# Substitutions in a minibinder against bacterial ribonuclease HII

The target was bacterial ribonuclease HII: MQQPKLLHESPLDKLYWERTYWTKGYCHVAGVDEAGRGCWAGPVVAAAVIFNSNTYLPEINDSKKLKAEIRDKLYDVILSSAVSFAVGIVSNQVIDQINILQASLVAMGDAVSGLKIKPDFILVDGNHGLSMNIPNKPLIKGDALSMTIGAASIVAKVTRDRLMQQVQKEFPQFSFGIHKGYGTRAHQEELKKYGPTSCHRMTFKPLKEMGSV

The starting binder had 70 residues: MKENKVITIDVSNPDKEFYPSIKLTFPDDDETLEKYAKWLKELAKDAIKVAKKDSDDGIKIKLSIEEKKR

Here is the predicted structure of the unmutated complex.
Amino acid sequence: MQQPKLLHESPLDKLYWERTYWTKGYCHVAGVDEAGRGCWAGPVVAAAVIFNSNTYLPEINDSKKLKAEIRDKLYDVILSSAVSFAVGIVSNQVIDQINILQASLVAMGDAVSGLKIKPDFILVDGNHGLSMNIPNKPLIKGDALSMTIGAASIVAKVTRDRLMQQVQKEFPQFSFGIHKGYGTRAHQEELKKYGPTSCHRMTFKPLKEMGSV
Amino acid sequence: MKENKVITIDVSNPDKEFYPSIKLTFPDDDETLEKYAKWLKELAKDAIKVAKKDSDDGIKIKLSIEEKKR
């Protein structure tokens, strides 16, 4: 699957894919993305968002350069501007049962099924389409190409970061509020000192290699 | 049996058809439900805020727990 790129078109047109499908007669184009796939702890979170054709949020294109405070404000704007949005969350225990690829797909499917306005087309971040009856298109780095996927990316990221604040309270010996469960040096040191918690993904390599003692 | 559960929070506004939905899939064991109840409370706050922006009274919150279907 190849991203169209014409010599005269700007890659900054973040509504290119949305307009493509609106022009073909699709009315409710959803964007879907997930957060936390690479983490050693905590859930994977997906979000689905639908905008109408009159919504334009140029700040989404700038969100990668902004502080978390600004991302939180943009999250509020997205939630109030969306025609529909939903969140799907899959726990670390289920990730261990079915693996991270399947857990991510479940989270995204749950996000889509939670939309109260049913999408008739889906733009999904990544290189895997969704196994659903709704037509869908994977976009590699879709959060950079699609305003709607970019909005879903922000909703998923902020939601997951807030959940990791709750995980931090449950396990105060870990800096989950800071490293969000990613494999930072701080997280490695914490694991050596305290051992894994019930929120760790025990099938992931660093945890699996620690194994049974 | 290894059946997972899905908790769904739906917030509805009687003046609008739009409402947010949050779904959480987790294993069915004693300690997991209490933990996720705390997470769901935090997530629901945002859903309620969105539902209230254009509404007066009559916001409804529905919680359901079901076996995870394939």
């Amino acid at each position: 699957m190849q991203q169209p790129k014409l010599l005269h078109e700007s890659p900054l047109d973040k509504l290119y894919w949305e307009r493509t499908y609106w022009t073909k007669g699709y009315c409710h184009v959803a964007g879907v993305d997930e957060a936390g796939r690479g983490c050693w702890a905590g859930p994977v979170v997906a979000a689905a968002v639908i905008f109408n054709s009159n919504t334009y949020l140029p700040e989404i294109n700038d969100s990668k350069k902004l502080k978390a405070e600004i991302r939180d404000k943009l999250y509020d704007v997205i939630l109030s501007s969306a025609v529909s949005f939903a969140v799907g969350i899959v726990s670390n225990q289920v990730i261990d049962q079915i693996n991270i690829l399947q857990a991510s797909l479940v989270a995204m499917g749950d996000a889509v099924s939670g939309l109260k306005i049913k999408p008739d087309f889906i733009l999904v971040d990544g290189n895997h389409g969704l196994s659903m009856n709704i037509p869908n298109k994977p976009l590699i780095k879709g959060d950079a190409l699609s305003m709607t996927i970019g909005a879903a990316s922000i909703v998923a990221k902020v939601t997951r970061d807030r959940l990791m604040q709750q995980v931090q309270k449950e396990f105060p010996q870990f800096s989950f509020g800071i490293h969000k469960g990613y494999g930072t040096r701080a997280h490695q040191e914490e694991l050596k000192k305290y051992g894994p918690t019930s929120c760790h993904r025990m099938t992931f390599k660093p945890l699996k290699e620690m194994g049974s003692v | 049996m290894k059946e997972n559960k899905v908790i769904t929070i739906d917030v509805s506004n009687p003046d609008k058809e739009f409402y947010p939905s949050i779904k959480l899939t987790f294993p069915d064991d004693d300690e997991t439900l209490e933990k996720y109840a705390k997470w769901l409370k935090e997530l629901a706050k945002d859903a309620i805020k969105v539902a209230k922006k254009d509404s007066d009274d009559g916001i409804k919150i529905k919680l359901s727990i079901e076996e995870k279907k394939r």

All complexes described here were modelled, so structures and binding outcomes alike are predictions rather than measurements.

1. The first design combined S21G and Y36F. Binder strand residue S21 paired with the backbone of target V87 and touched G114, while helix residue Y36 lay against target S91 and hydrogen-bonded to Q93. Weaker binding was computed, and the starting binder remained the reference. G21 kept the pairing but lost G114, and F36 kept only S91. Glycine may have loosened the strand, though the missing tyrosine hydroxyl could also have contributed.

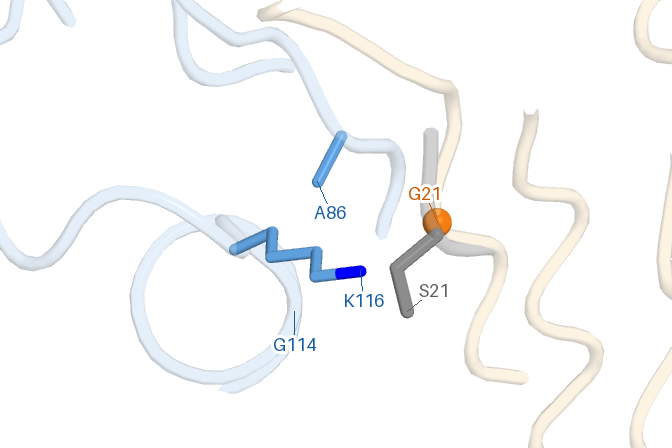
S21G beside target A86, G114 and K116, with the old side chain gray, the new one orange and target residues blue. Here and below, any dashes link polar atoms that lie close in one sampled model; a bond that most other predictions lack is treated as absent in the text.

2. L24A shortened a strand residue resting on target I89, and E42Q neutralized a helix residue against target Q166. Together they reinforced the predicted interaction, and this design became the reference. A24 still reached I89, while Q42 only grazed Q166. Binder W39 and L43 gained target Q166 and T159, respectively, so the helix may have settled more favorably. Binder Y36 lost its hydrogen bond to target Q93, suggesting that bond was dispensable.

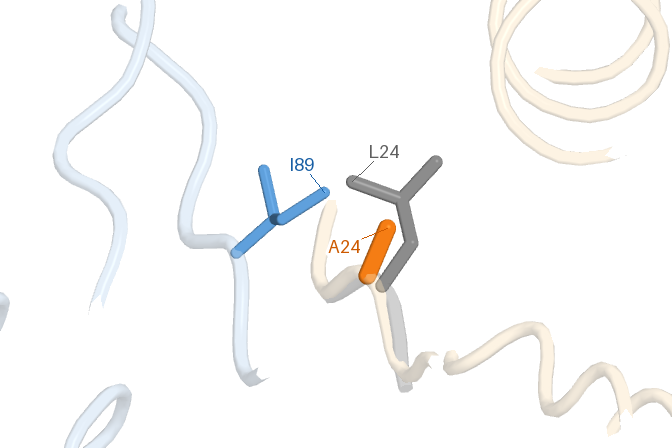
L24A beside target I89.

3. F18L changed a loop residue that brushed target A82, V83 and S84, and A51I enlarged a helix residue with no stable target contact. Binding was predicted to improve, and both were carried forward in the new reference. L18 made no lasting contact, whereas I51 met target F85. Covering that aromatic ring was a plausible source of the gain, although neither substitution was tested alone.

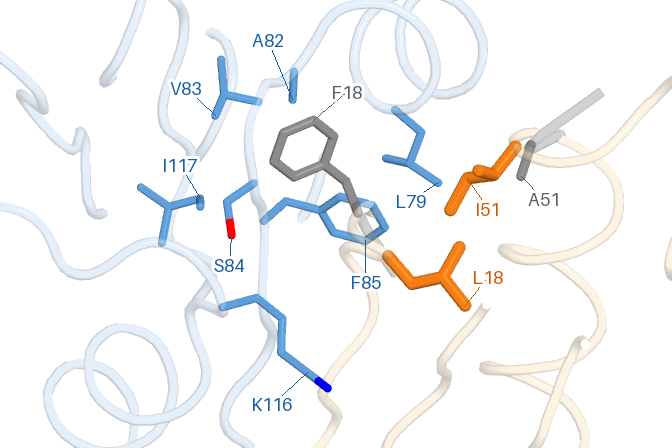
F18L and A51I with target L79, A82, V83, S84, F85, K116 and I117.

4. L40V trimmed a helix residue that only just reached target I89. Computed binding was essentially unaltered, and the reference was kept. V40 had no steady partner on the target, while binder L43 picked up target R162. The glancing contact with I89 probably contributed little.

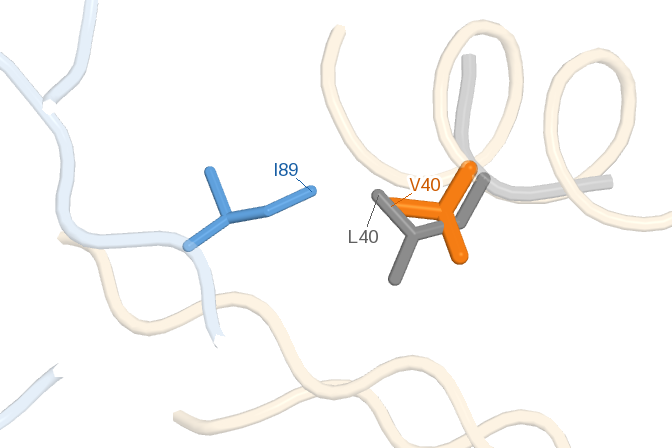
L40V beside target I89.

5. Y36D and L40Y changed the helix residues that rested on target S91 and grazed target I89, respectively. The pair severely undermined the modelled interaction and was dropped. D36 lost S91, although Y40 lay against target I89 and L163. Trading an aromatic contact for a carboxylate may have been costly, or the bulky Y40 may have crowded the interface.

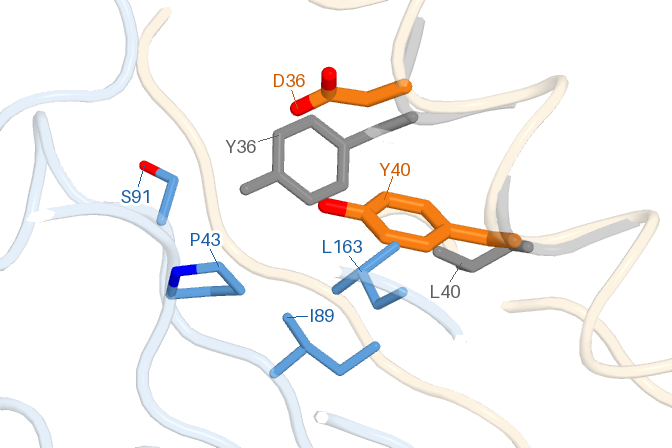
L40Y and Y36D with target P43, I89, S91 and L163.

6. T25A altered a strand residue that paired with the backbone of target I89 and S91 and hydrogen-bonded to D110. Binding was predicted to weaken sharply, so T25 stayed. A25 preserved the backbone bonds but lost the bond to D110, and binder Y36, L43 and V50 also lost contacts. The threonine hydroxyl probably helped seat the binder by engaging the target carboxylate.

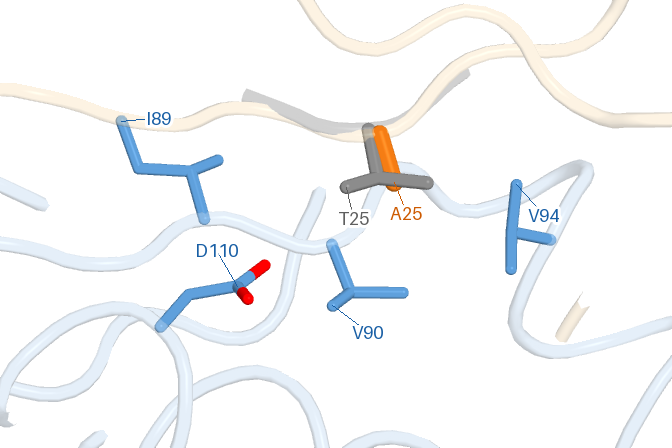
T25A with target I89, V90, V94 and D110.

7. S21Y enlarged the strand residue at target V87 and G114, and V50L lengthened a helix residue touching target D76 and L79. The computed result was weaker binding, leaving the reference unchanged. Y21 kept its partners and added target A86, while L50 lost L79. Leucine may have fitted that hydrophobic contact poorly, or tyrosine may have been too large beside G114.

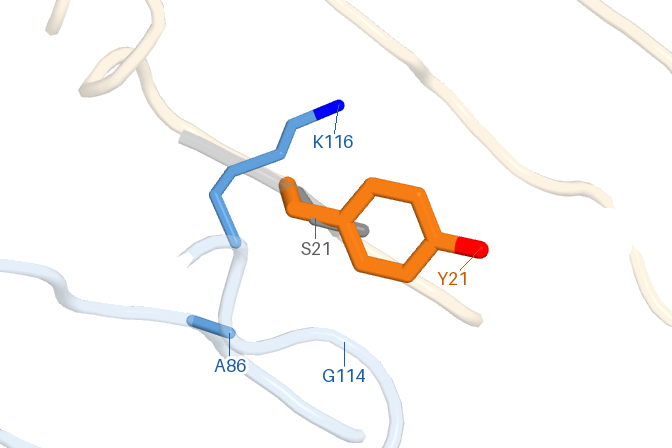
S21Y beside target A86, G114 and K116.

8. I22F and K23R changed neighbors on the binder strand. I22 lay against target V87, while K23 paired with the backbone of target V87 and I89 and touched D110. The predicted interaction was largely undisturbed, and neither was adopted. F22 and R23 made the same contacts, presumably because hydrophobic character and positive charge were conserved.

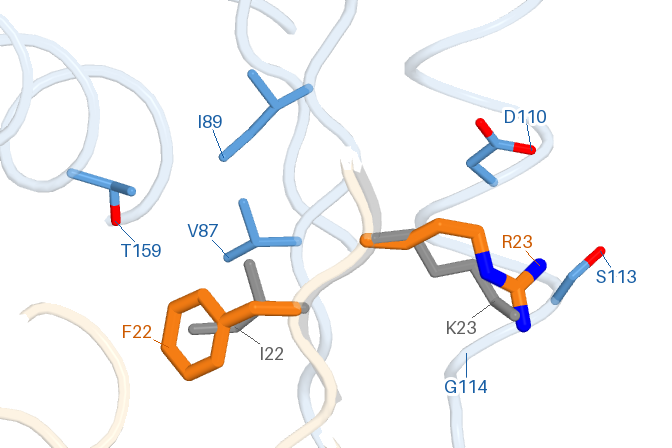
K23R and I22F with target V87, I89, D110, S113, G114 and T159.

9. P20D replaced a strand residue lying on target F85, and Q42A shortened a helix residue that skimmed target Q166. Binding was expected to be far weaker, and the reference stood. The binder could not be placed with confidence, so no new contacts could be assigned. A charge against the nonpolar F85 ring seemed the likelier cause, though Q42A could not be excluded.

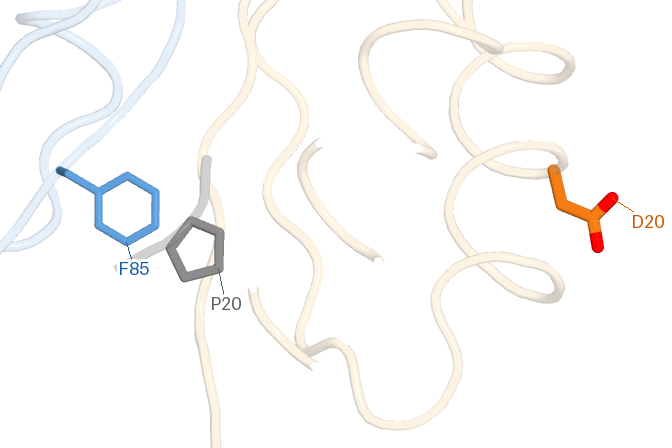
P20D beside target F85, with the variant laid onto the earlier design's pose.

10. P20F put an aromatic ring in place of that same proline on target F85. Tighter binding was computed, and this design became the reference. F20 kept the F85 contact, and binder L18 now reached target K116. Phenylalanine probably offered F85 a broader nonpolar surface, and it may also have suited the strand better than proline.

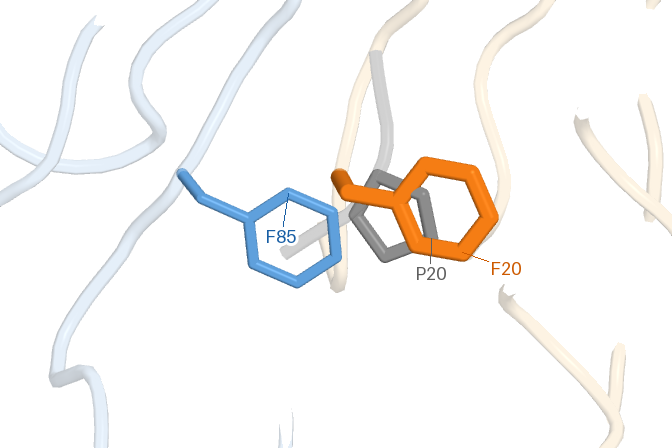
P20F beside target F85.

11. F20P restored proline at the contact with target F85, and V50I enlarged the valine touching target D76 and L79. These substitutions greatly undermined the predicted interaction and were discarded. P20 still met F85 and I50 added target Y75, but binder L18 lost target K116. Giving up F20 probably explained part of the drop, and because the loss exceeded the earlier gain, I50 may have carried its own cost.

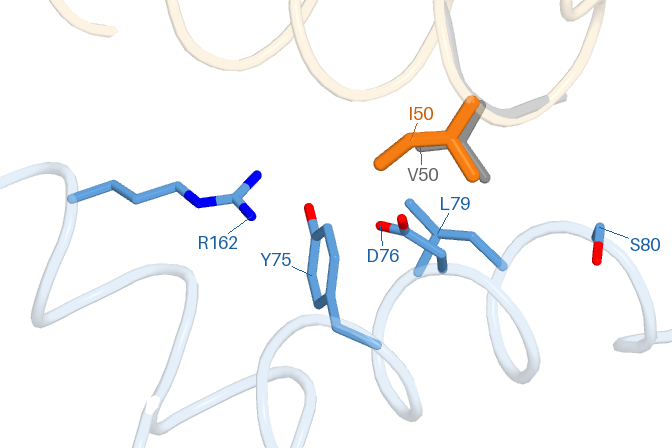
V50I with target Y75, D76, L79, S80 and R162.

12. V50S made the helix residue against target D76 and L79 small and polar. Binding was predicted to stay about the same, and V50 was retained. S50 gave up L79 but touched target Y75 and hydrogen-bonded to D76. At this partly polar site, the new bond plausibly offset the lost hydrophobic contact.

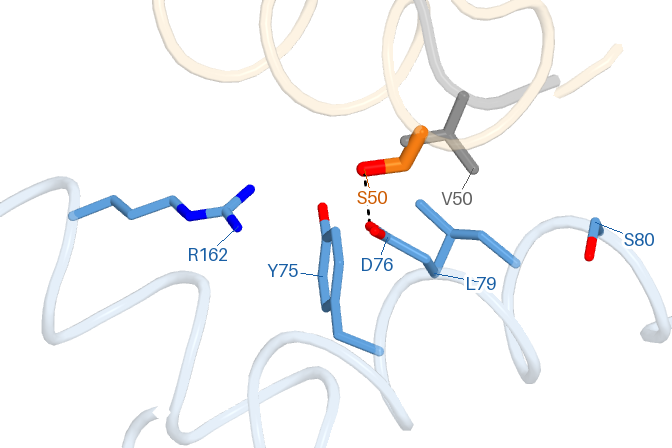
V50S with target Y75, D76, L79, S80 and R162.

13. F26A removed a ring on the binder strand that grazed target S91 and V94, and W39I replaced a helix residue lying on target Q166 and V167. Computed binding was essentially unchanged, as was the reference. A26 still grazed the same residues, I39 met target L163 and Q166, and binder K35 formed a salt bridge with target E170. Neither aromatic ring appeared essential.

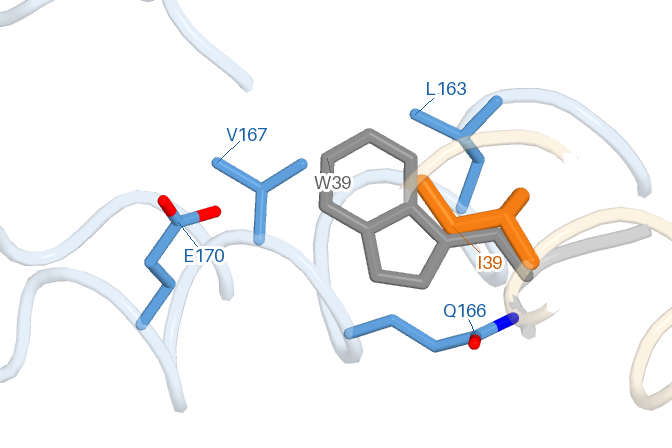
W39I with target L163, Q166, V167 and E170.

14. W39I was then made alone, again removing the tryptophan from target Q166 and V167. It left the modelled interaction about as strong and was not adopted. I39 again traded V167 for target L163, and the bridge from binder K35 to target E170 returned. These contacts may have compensated for the ring, and the matching outcomes suggested that F26A had also been neutral.

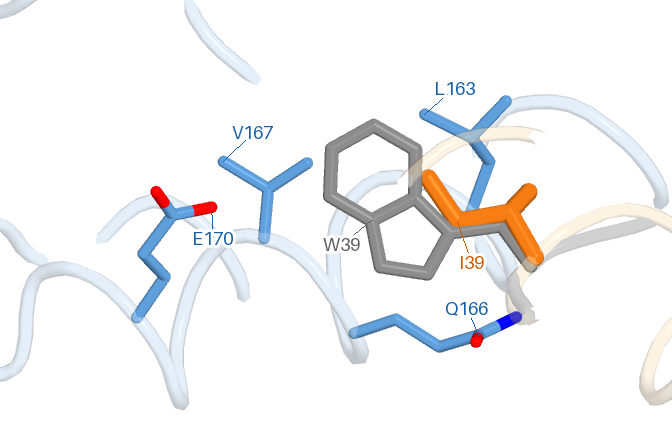
W39I beside target L163, Q166, V167 and E170.

15. N4L, at a first-strand residue hydrogen-bonded to target Q97, accompanied W39I at the contact with target Q166 and V167. Binding was expected to remain similar, so the reference held. L4 exchanged the hydrogen bond for contact with target V94, while I39 touched target L163 and Q166 and made a backbone hydrogen bond to the latter. Position 4 seemed to accept either polar or nonpolar contact.

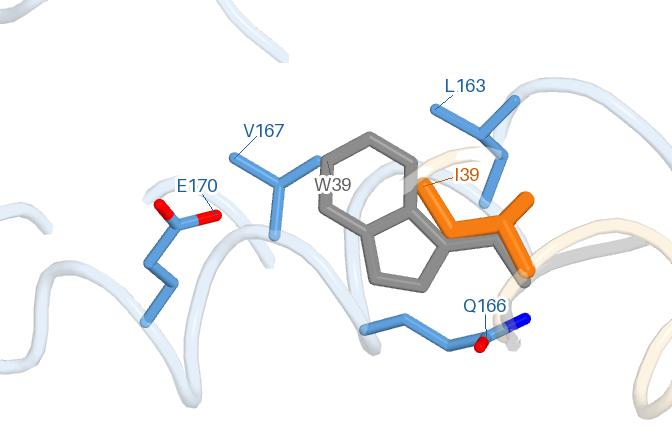
W39I among target L163, Q166, V167 and E170.

16. S21A removed the hydroxyl from the strand residue that paired with target V87 and touched G114. No appreciable change in binding was computed, and S21 stayed. A21 kept both contacts. Since glycine had lost G114, a beta carbon appeared sufficient for that contact, with little need for the hydroxyl.

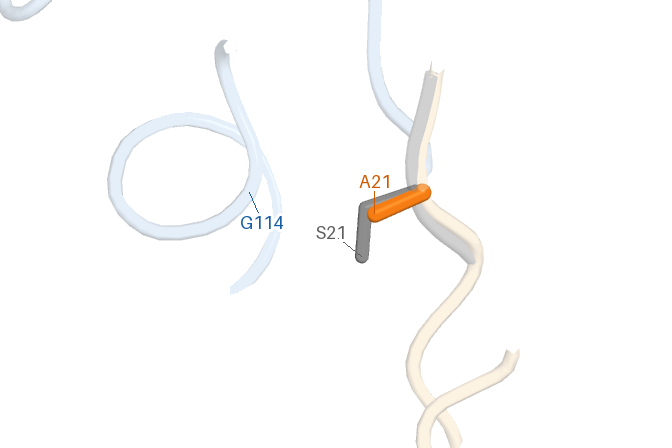
S21A beside target G114.

17. A47I enlarged a helix residue in faint contact with target Y75 and L79. The predicted interaction was little affected, and the substitution was left out. I47 settled against target L79 and F85, and the contacts did not explain why this brought no gain.

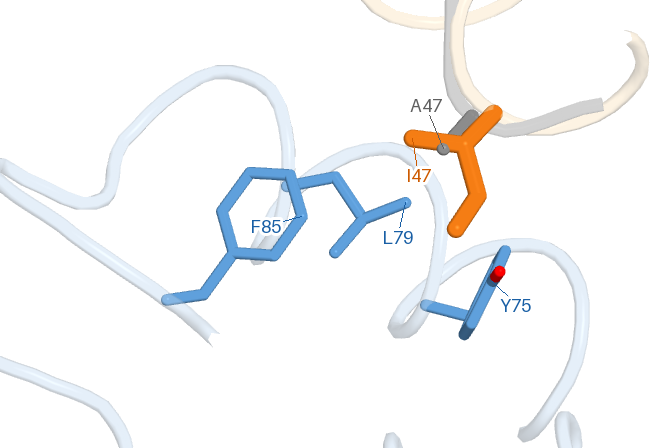
A47I with target Y75, L79 and F85.

18. V50S, at the contact with target D76 and L79, was combined with K52P, at a helix position without a steady target partner. Binding was predicted to stay about level, and neither was kept. S50 touched target Y75, D76 and L79 and hydrogen-bonded to D76, while P52 met target S80. Proline was perhaps tolerated because it sat at the end of the helix.

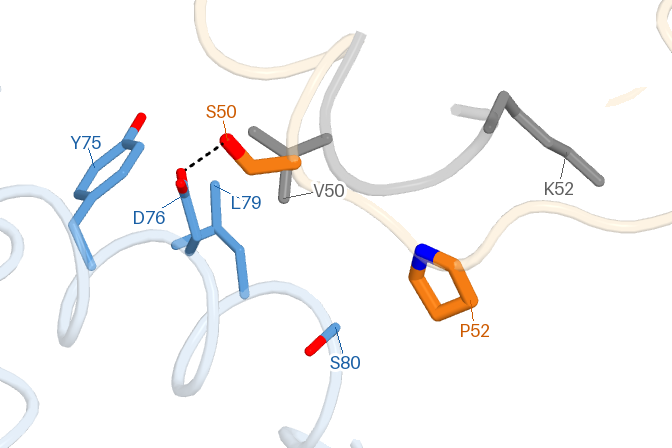
V50S and K52P with target Y75, D76, L79 and S80.

The best overall was design 10, which carried F18L, P20F, L24A, E42Q and A51I and was predicted to bind far better than the start, with a confidently modelled interface.

Its sequence was: MKENKVITIDVSNPDKELYFSIKATFPDDDETLEKYAKWLKQLAKDAIKVIKKDSDDGIKIKLSIEEKKR

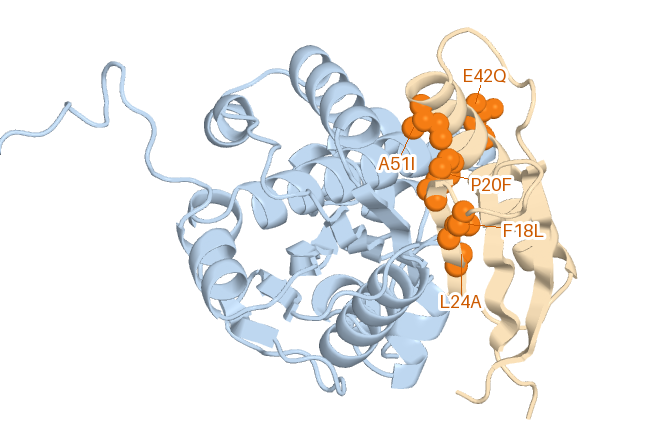
The final complex, with the target pale blue, the binder pale orange and side chains that differ from the start as orange spheres.

The predictions favored a binder strand that paired through positions 21, 23 and 25 with the backbone of target V87, I89 and S91. Along it, the best-supported side chains were threonine at 25, bonding to target D110, and phenylalanine at 20, against target F85. Serine or alanine suited 21, a hydrophobic residue suited 22, lysine or arginine suited 23, and alanine sufficed at 24. Binder K68 added a salt bridge to target D110 but was never varied.

On the binder helix, the favored arrangement placed I51 on target L79 and F85, L43 on target T159 and L163, and Y36 on target S91, though none was tested in isolation. Position 39 accepted tryptophan or isoleucine, and position 50 valine or serine.

The predictions argued most directly against removing the hydroxyl at binder position 25. On the less certain evidence of paired substitutions, they also disfavored aspartate at 20 or 36, glycine or tyrosine at 21, tyrosine at 40, and leucine or isoleucine at 50.